# Designing a minibinder for a winged helix domain

The target is a winged helix DNA-binding domain-containing protein from Alphaproteobacteria, possibly just one domain of it. The site spans several helices and the loops beside them, mixing hydrophobic and charged side chains. All structures and binding outcomes here are computed, and none is measured.

Target sequence: MVSDMTEEQPDRIIHQPVRTRIMAALFPLDPGAMLEFRDLKILTGASDGNLGGHITALEKARYIEVIKDFKAKRPRTRLMLSAEGRKAFDAYRTFLRALLDDGG

Starting binder, 86 residues: MSNRERFERIFERLAERLDLSNPEERRLLRRLRERAERFFRESNEADREQLEQILDFMEGAMRIASPSSMAEAVEAIVLIFVLASQ

A model of the two together, with the target as the first chain:
């Protein structure tokens, strides 16, 4: 039990380059603010299929919410960070900060 | 243009968007430079694509962040450099 609760083990869902960047893009936005799928494509450099798969993984983990609707009769997909996702990314940031402080 | 030159250009733009009278925001810029420089020293040609992806993220984050969230966006970039060094 002693070492099982360490903050040093990274979140296995978030600990992936594309998923980290998705969470990192959503985290600094105001509560309730959303990004469109196309914004995340630019931010991550991922292909449509690859990005879609990572979004599905984060949604299944309940870390993001995916809102599909229409704007001017065109399909629109938007993403926002959930309360659970914000908490999980806060913990992940603590893990990354521990790596940062390890050198200092 | 080299990736180092690209970094410097983005860094200047980020500095313009922060409040440099705020010591916490000055600290974030210092950490960003320290971690980017560490990455440049420790990386090789195999890391070129990863660096380009980080630079793309920096530009994108700068574009979408509001003035009130720019400091958090800069910290996210610092942490991405930390992750890339592991």

The binder begins with helices 2, 3 and 4 touching the site. Each round alters the current lead, the best design so far. Residues belong to the binder unless labelled as the target's.

## Round 1: G60A

Q: How does G60A stack up against the current lead in predicted binding?

A: Far behind. In helix 3, G60 only grazes target L43. Alanine presses against it, while F57 loses target R21. There may be little room for even a methyl group.

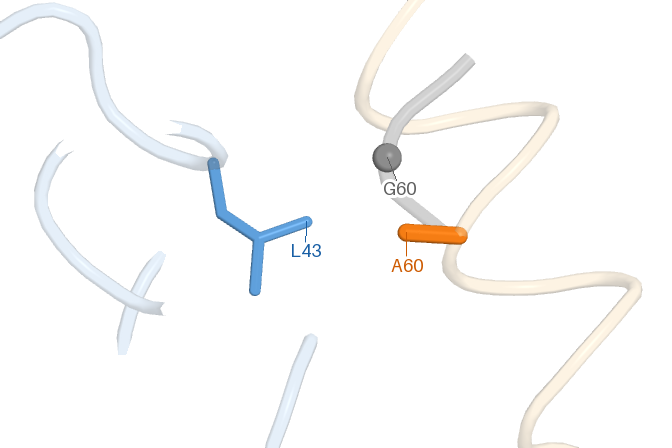
G60A beside target L43, with old side chains gray, new ones orange and target residues blue. In every panel, a dashed line is a polar contact in that particular model; the text follows the consensus of the predictions, so the two can differ.

## Round 2: R31K, L79V, V82I

Q: Do these changes weaken or strengthen modelled binding?

A: They weaken it greatly. R31 in helix 2 and V82 in helix 4 originally touch target L100, and L79 lies against target R93, L96 and R97. The variant has no reliable docked structure, so the cause is unclear.

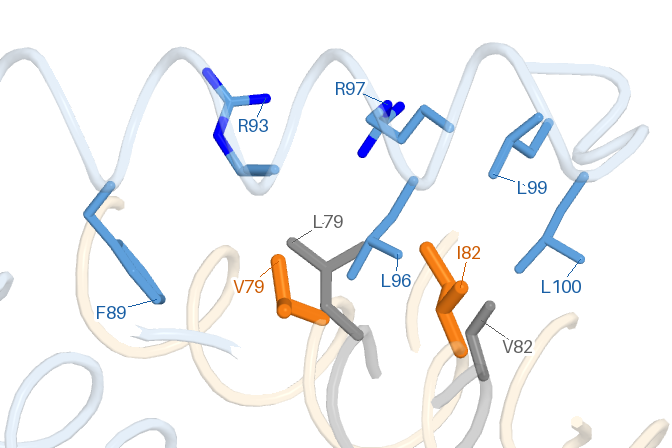
L79V and V82I with target R93, L96, R97, L99 and L100.

## Round 3: A65Y

Q: Does A65Y bring stronger predicted binding?

A: Yes, and it joins the lead. A65, in the loop after helix 3, has no lasting contact. Tyrosine hydrogen-bonds to the backbone of target A25 and rests against target A25, P28, L29 and L43. Its ring probably suits this nonpolar patch. Nearby, I64 trades target L35 for target D39 and L43.

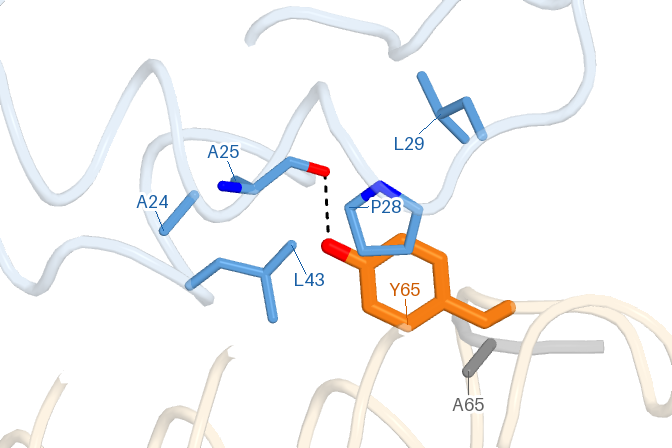
A65Y with target A25, P28, L29 and L43.

## Round 4: S66K, S69E

Q: Where does this variant land in predicted binding?

A: Above the lead, and both changes are kept. Loop residue S66 hardly reaches target D30, whereas lysine forms a salt bridge with it. In helix 4, S69 hydrogen-bonds to target D30 and the backbone of target P28. Glutamate instead lies along target P28, L29 and D30, bonding to the last one's backbone despite their like charges. S68 also gains a hydrogen bond to target D30. Neither change can be credited alone.

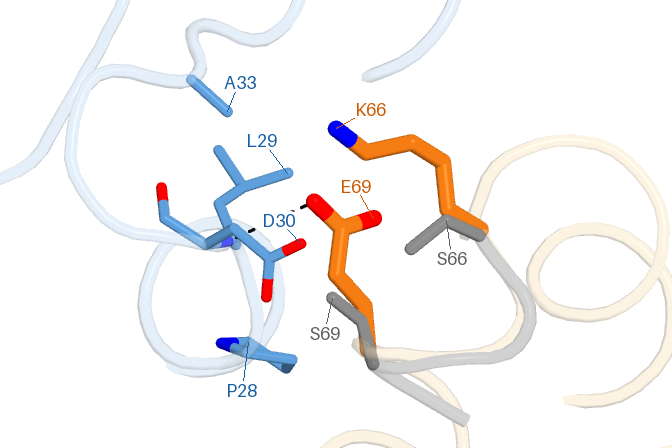
S66K and S69E with target P28, L29 and D30.

## Round 5: V82A

Q: Could V82A boost the expected affinity?

A: No, it likely stays level, and the lead is unchanged. Alanine touches target L100 as valine does, suggesting this helix 4 position needs little bulk.

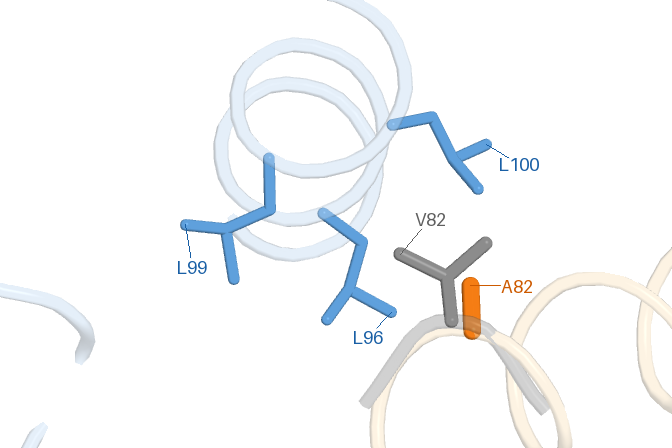
V82A with target L96, L99 and L100.

## Round 6: E72T, L83H

Q: How does this helix 4 pair compare with the lead in modelled binding?

A: Roughly level, so it is not kept. Threonine preserves E72's contacts with target F27 and P28. Histidine retains L83's contact with target T20 but exchanges target L96 for target P17 and a hydrogen bond to target Y92. Gains and losses may cancel.

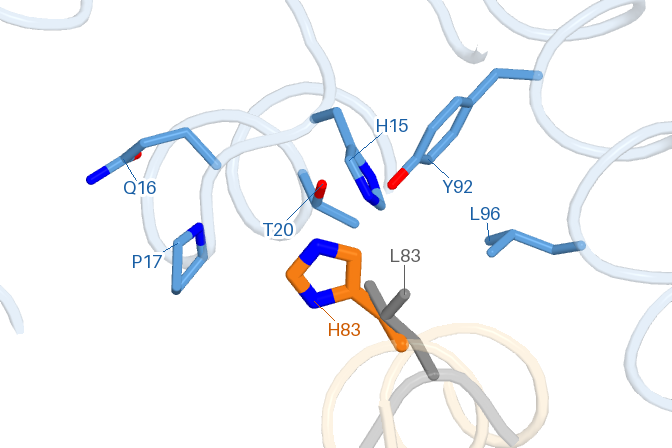
L83H with target P17, T20, Y92 and L96.

## Round 7: E75Y

Q: Does E75Y weaken or strengthen predicted binding?

A: Neither, and the lead stands. E75 in helix 4 forms salt bridges with target R93 and R97, while tyrosine simply leans on target R93. Either the bridges add little or the ring compensates.

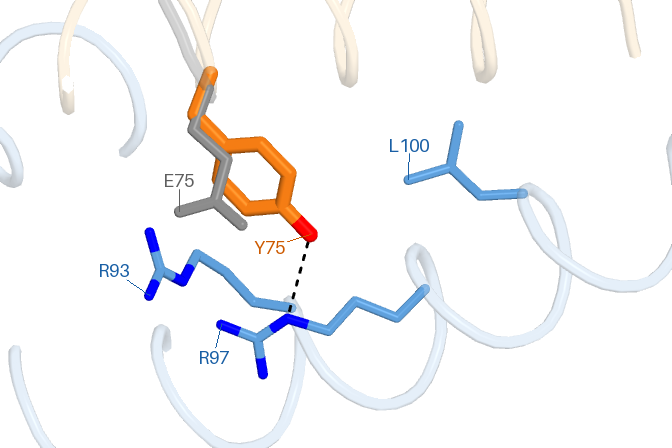
E75Y with target R93 and R97.

## Round 8: A61Y

Q: Does A61Y bring stronger computed binding?

A: No, it weakens sharply. A61 in helix 3 barely reaches target L43. Tyrosine meets target A24 and A25 and hydrogen-bonds to the former's backbone, but I64 loses target D39 and I42, and Y65 loses target L43. The ring seems to displace its neighbours.

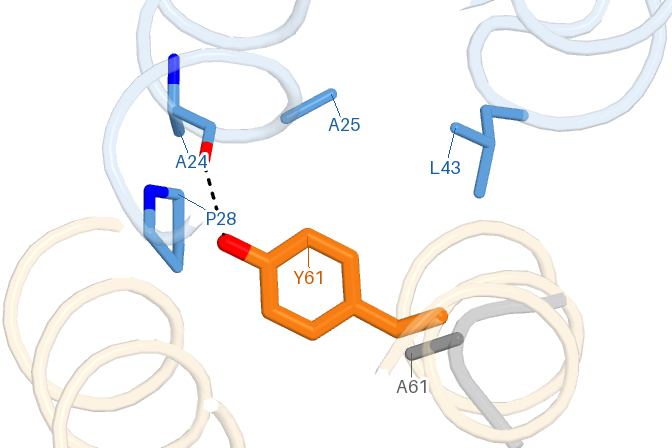
A61Y with target A24, A25 and L43.

## Round 9: R35I, E69R, V82T

Q: Where does this trio land in predicted binding?

A: Below the lead. Isoleucine in helix 2 loses R35's contact with target L100, which T82 still touches. R69 forms a salt bridge with target D30 but approaches the like-charged target R86. S68 loses its bond to target D30, and I64 loses target I42. Any of these losses could offset the new bridge.

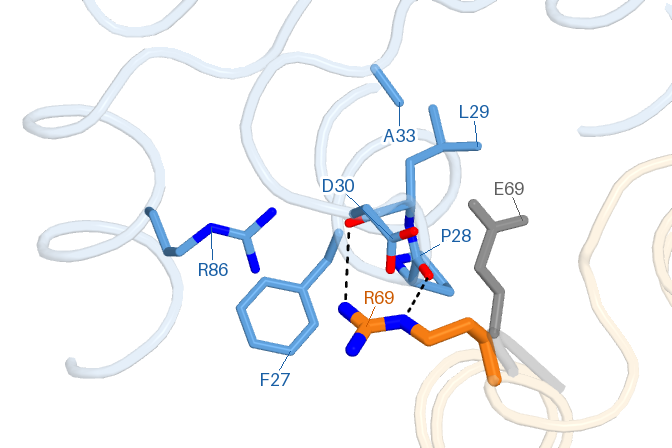
E69R with target P28, L29, D30 and R86.

## Round 10: I54L, E69S

Q: Could these changes boost the expected affinity?

A: No, they likely reduce it. Leucine in helix 3 loses I54's faint contact with target R21. Serine bonds to the backbone of target P28 but gives up target L29 and D30, and S68's hydrogen bond disappears. A looser hold on this loop is a plausible cause.

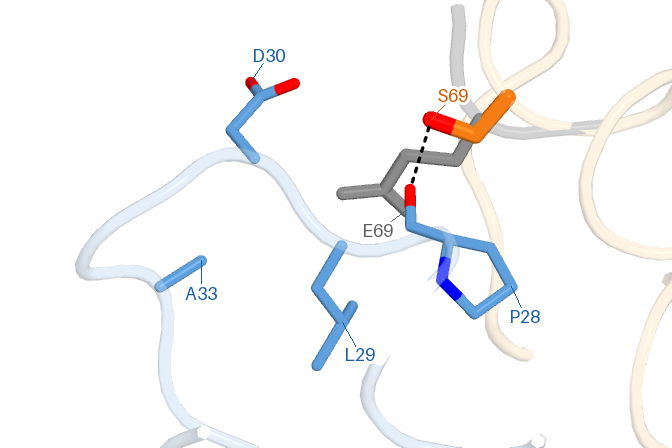
E69S with target P28, L29 and D30.

## Round 11: Q50D, E69F

Q: How does this pair stack up in predicted binding?

A: Far behind the lead. Position 50 in helix 3 grazes target R21 either way. Phenylalanine still covers target P28, L29 and D30 but cannot make glutamate's hydrogen bond. S68's bond and A73's contact with target P28 also vanish. Covering the loop may not suffice, though Q50D could share the blame.

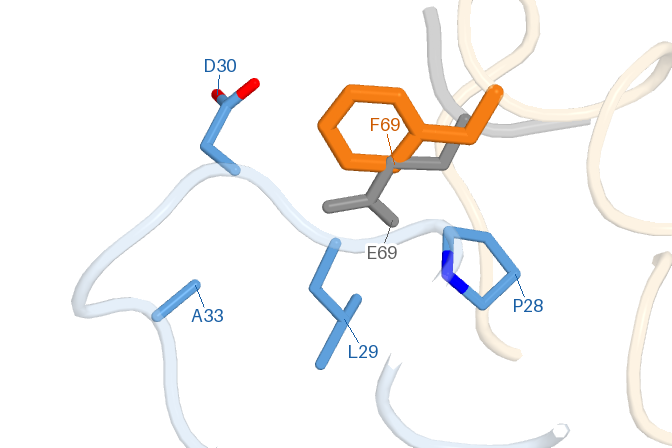
E69F with target P28, L29 and D30.

## Round 12: I54Q, E72D, V82I

Q: Do these changes weaken or strengthen modelled binding?

A: It holds steady, and none is kept. Q54 still grazes target R21, D72 retains target F27 and P28, and I82 retains target L100. R35 loses target L100 at no evident cost.

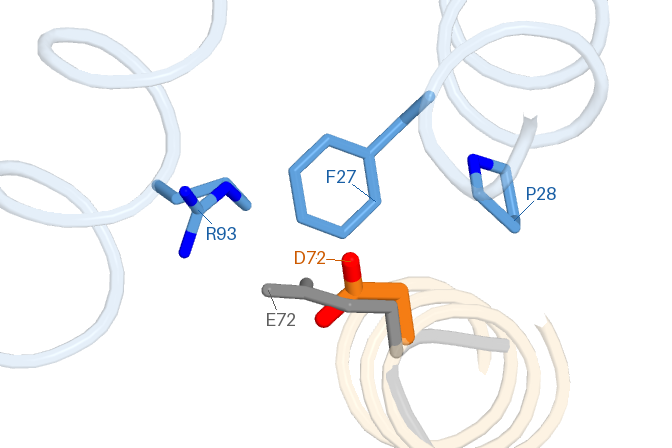
E72D with target F27, P28 and R93.

## Round 13: L79Q

Q: Does L79Q bring stronger predicted binding?

A: No, it about matches the lead, which stays. Glutamine keeps leucine's contact with target R93 but loses target L96. A neutral polar side chain appears tolerable here.

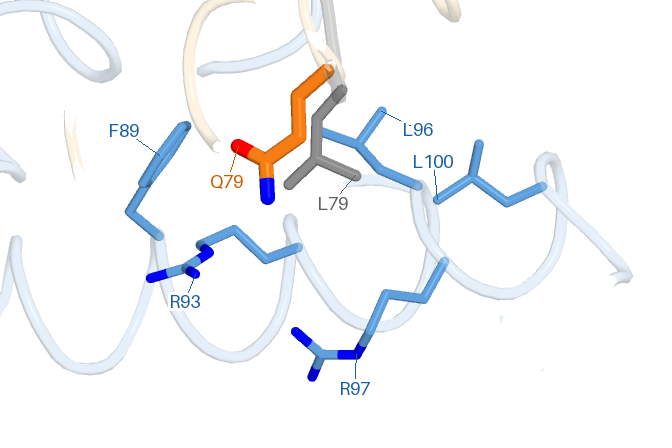
L79Q with target R93 and L96.

## Round 14: Q53A, I80L, L83A

Q: Where does this trio land in computed binding?

A: Above the lead, and all three are kept. In helix 3, A53 settles against target R21, which glutamine only brushed. In helix 4, L80 adds target T20 to isoleucine's contacts with target R21 and A24. A83 gives up target T20 but keeps target L96. Q50 also gains target P17, and F57 gains target A24. Smaller side chains may let the helices seat closer, but no change is isolated.

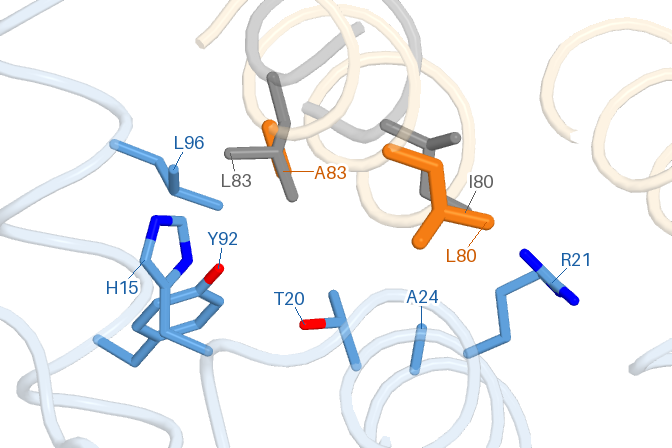
I80L and L83A with target T20, R21, A24 and L96.

## Round 15: E75Y

Q: Could E75Y boost the expected affinity of this newer lead?

A: No, it likely stays level and is not kept. The salt bridges to target R93 and R97 go, and this time tyrosine finds no stable contact. That suggests the bridges contribute little.

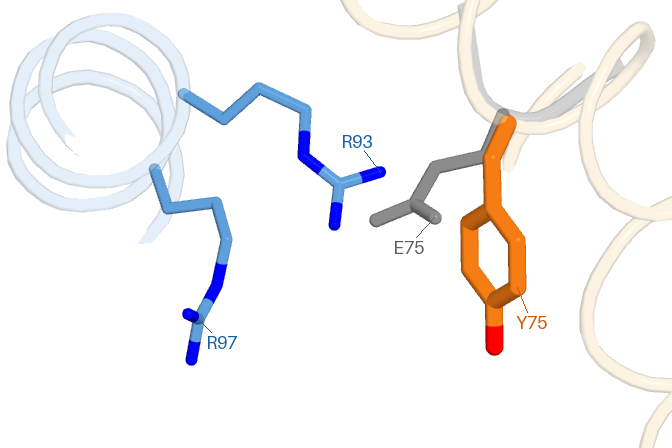
E75Y with target R93 and R97.

## Round 16: G60S, L79K

Q: How does this pair compare with the lead in predicted binding?

A: Far behind, with no dependable docked structure. In the lead, G60 skims target I42 and L43, and L79 touches target R93 and L96. Serine may crowd the interface, as alanine seemed to, and lysine may repel the target's arginines. The effects cannot be separated.

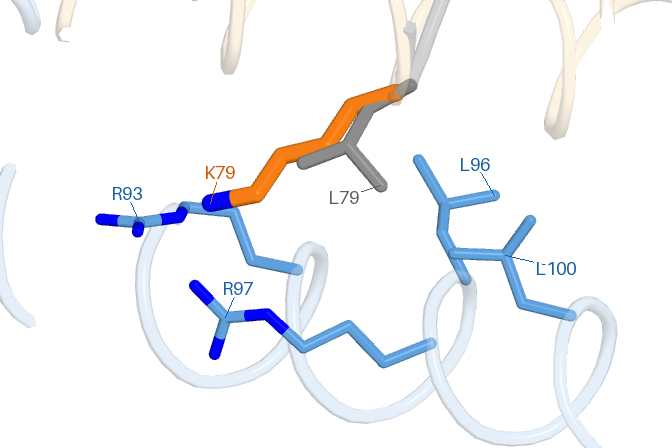
L79K, laid onto the earlier design's pose, with target R93, L96 and R97.

## Round 17: R38Q, Y65V, E72R

Q: Do these changes weaken or strengthen predicted binding?

A: Neither, so the lead stands. Glutamine in helix 2 loses R38's contact with target G103, and valine loses all of Y65's contacts. R72 replaces E72's salt bridge to target R93 with one to target D30 and bonds to the backbone of target P28. This may compensate for the missing tyrosine.

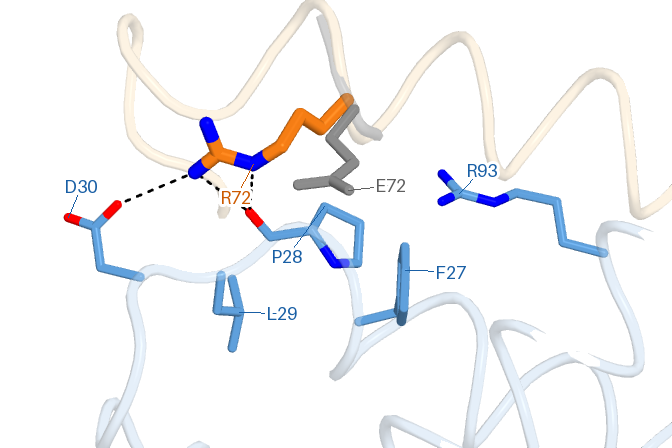
E72R with target P28, D30 and R93.

## Round 18: R35F, E72T

Q: Does this pair bring stronger modelled binding?

A: No, it roughly matches the lead and is not kept. Phenylalanine touches target L100 as arginine does. Threonine retains target F27 and P28 without the salt bridge to target R93, which appears dispensable.

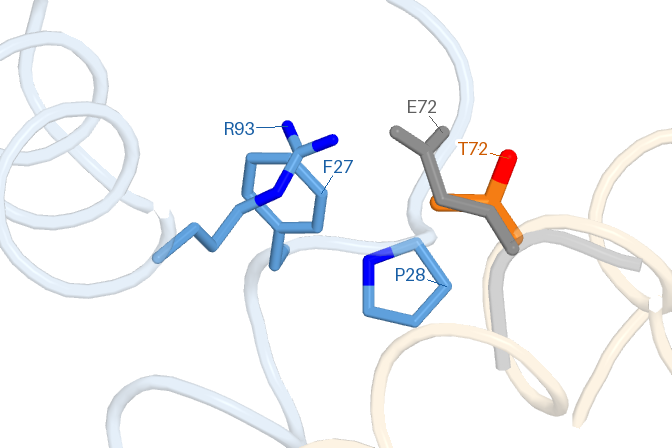
E72T with target F27, P28 and R93.

## The final design

The best design is the round 14 lead, carrying Q53A, A65Y, S66K, S69E, I80L and L83A. It is predicted to bind far better than the start, with a confidently modelled interface.

Final sequence: MSNRERFERIFERLAERLDLSNPEERRLLRRLRERAERFFRESNEADREQLEAILDFMEGAMRIYKPSEMAEAVEAIVLLFVAASQ

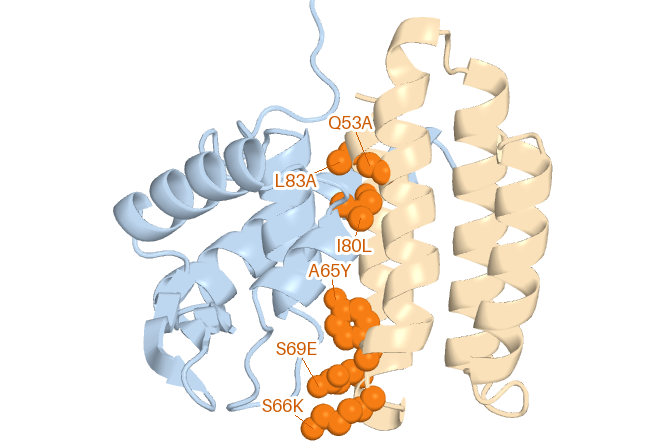
The final complex, with the target pale blue, the binder pale orange and side chains that differ from the start as orange spheres.

## What this target wants

The predictions favor nonpolar packing across the target's helices. F57 and I64 cover target L43 and its surroundings, while L79 and V82 meet target L96. Near target T20, R21 and A24, they favor leucine at 80 together with alanines at 53 and 83.

At the target's P28–D30 loop, they favor tyrosine at 65, though a variant carrying R72 holds level without it. They also favor K66 with E69, combining a salt bridge and a backbone hydrogen bond. Every variant that replaces E69 fares worse, although each carries other changes.

Positions 72, 75 and 82 tolerate several side chains, and salt bridges to target R93 and R97 seem optional. The predictions argue against enlarging G60 or putting a large ring at 61 and, less certainly, against valine or lysine at 79.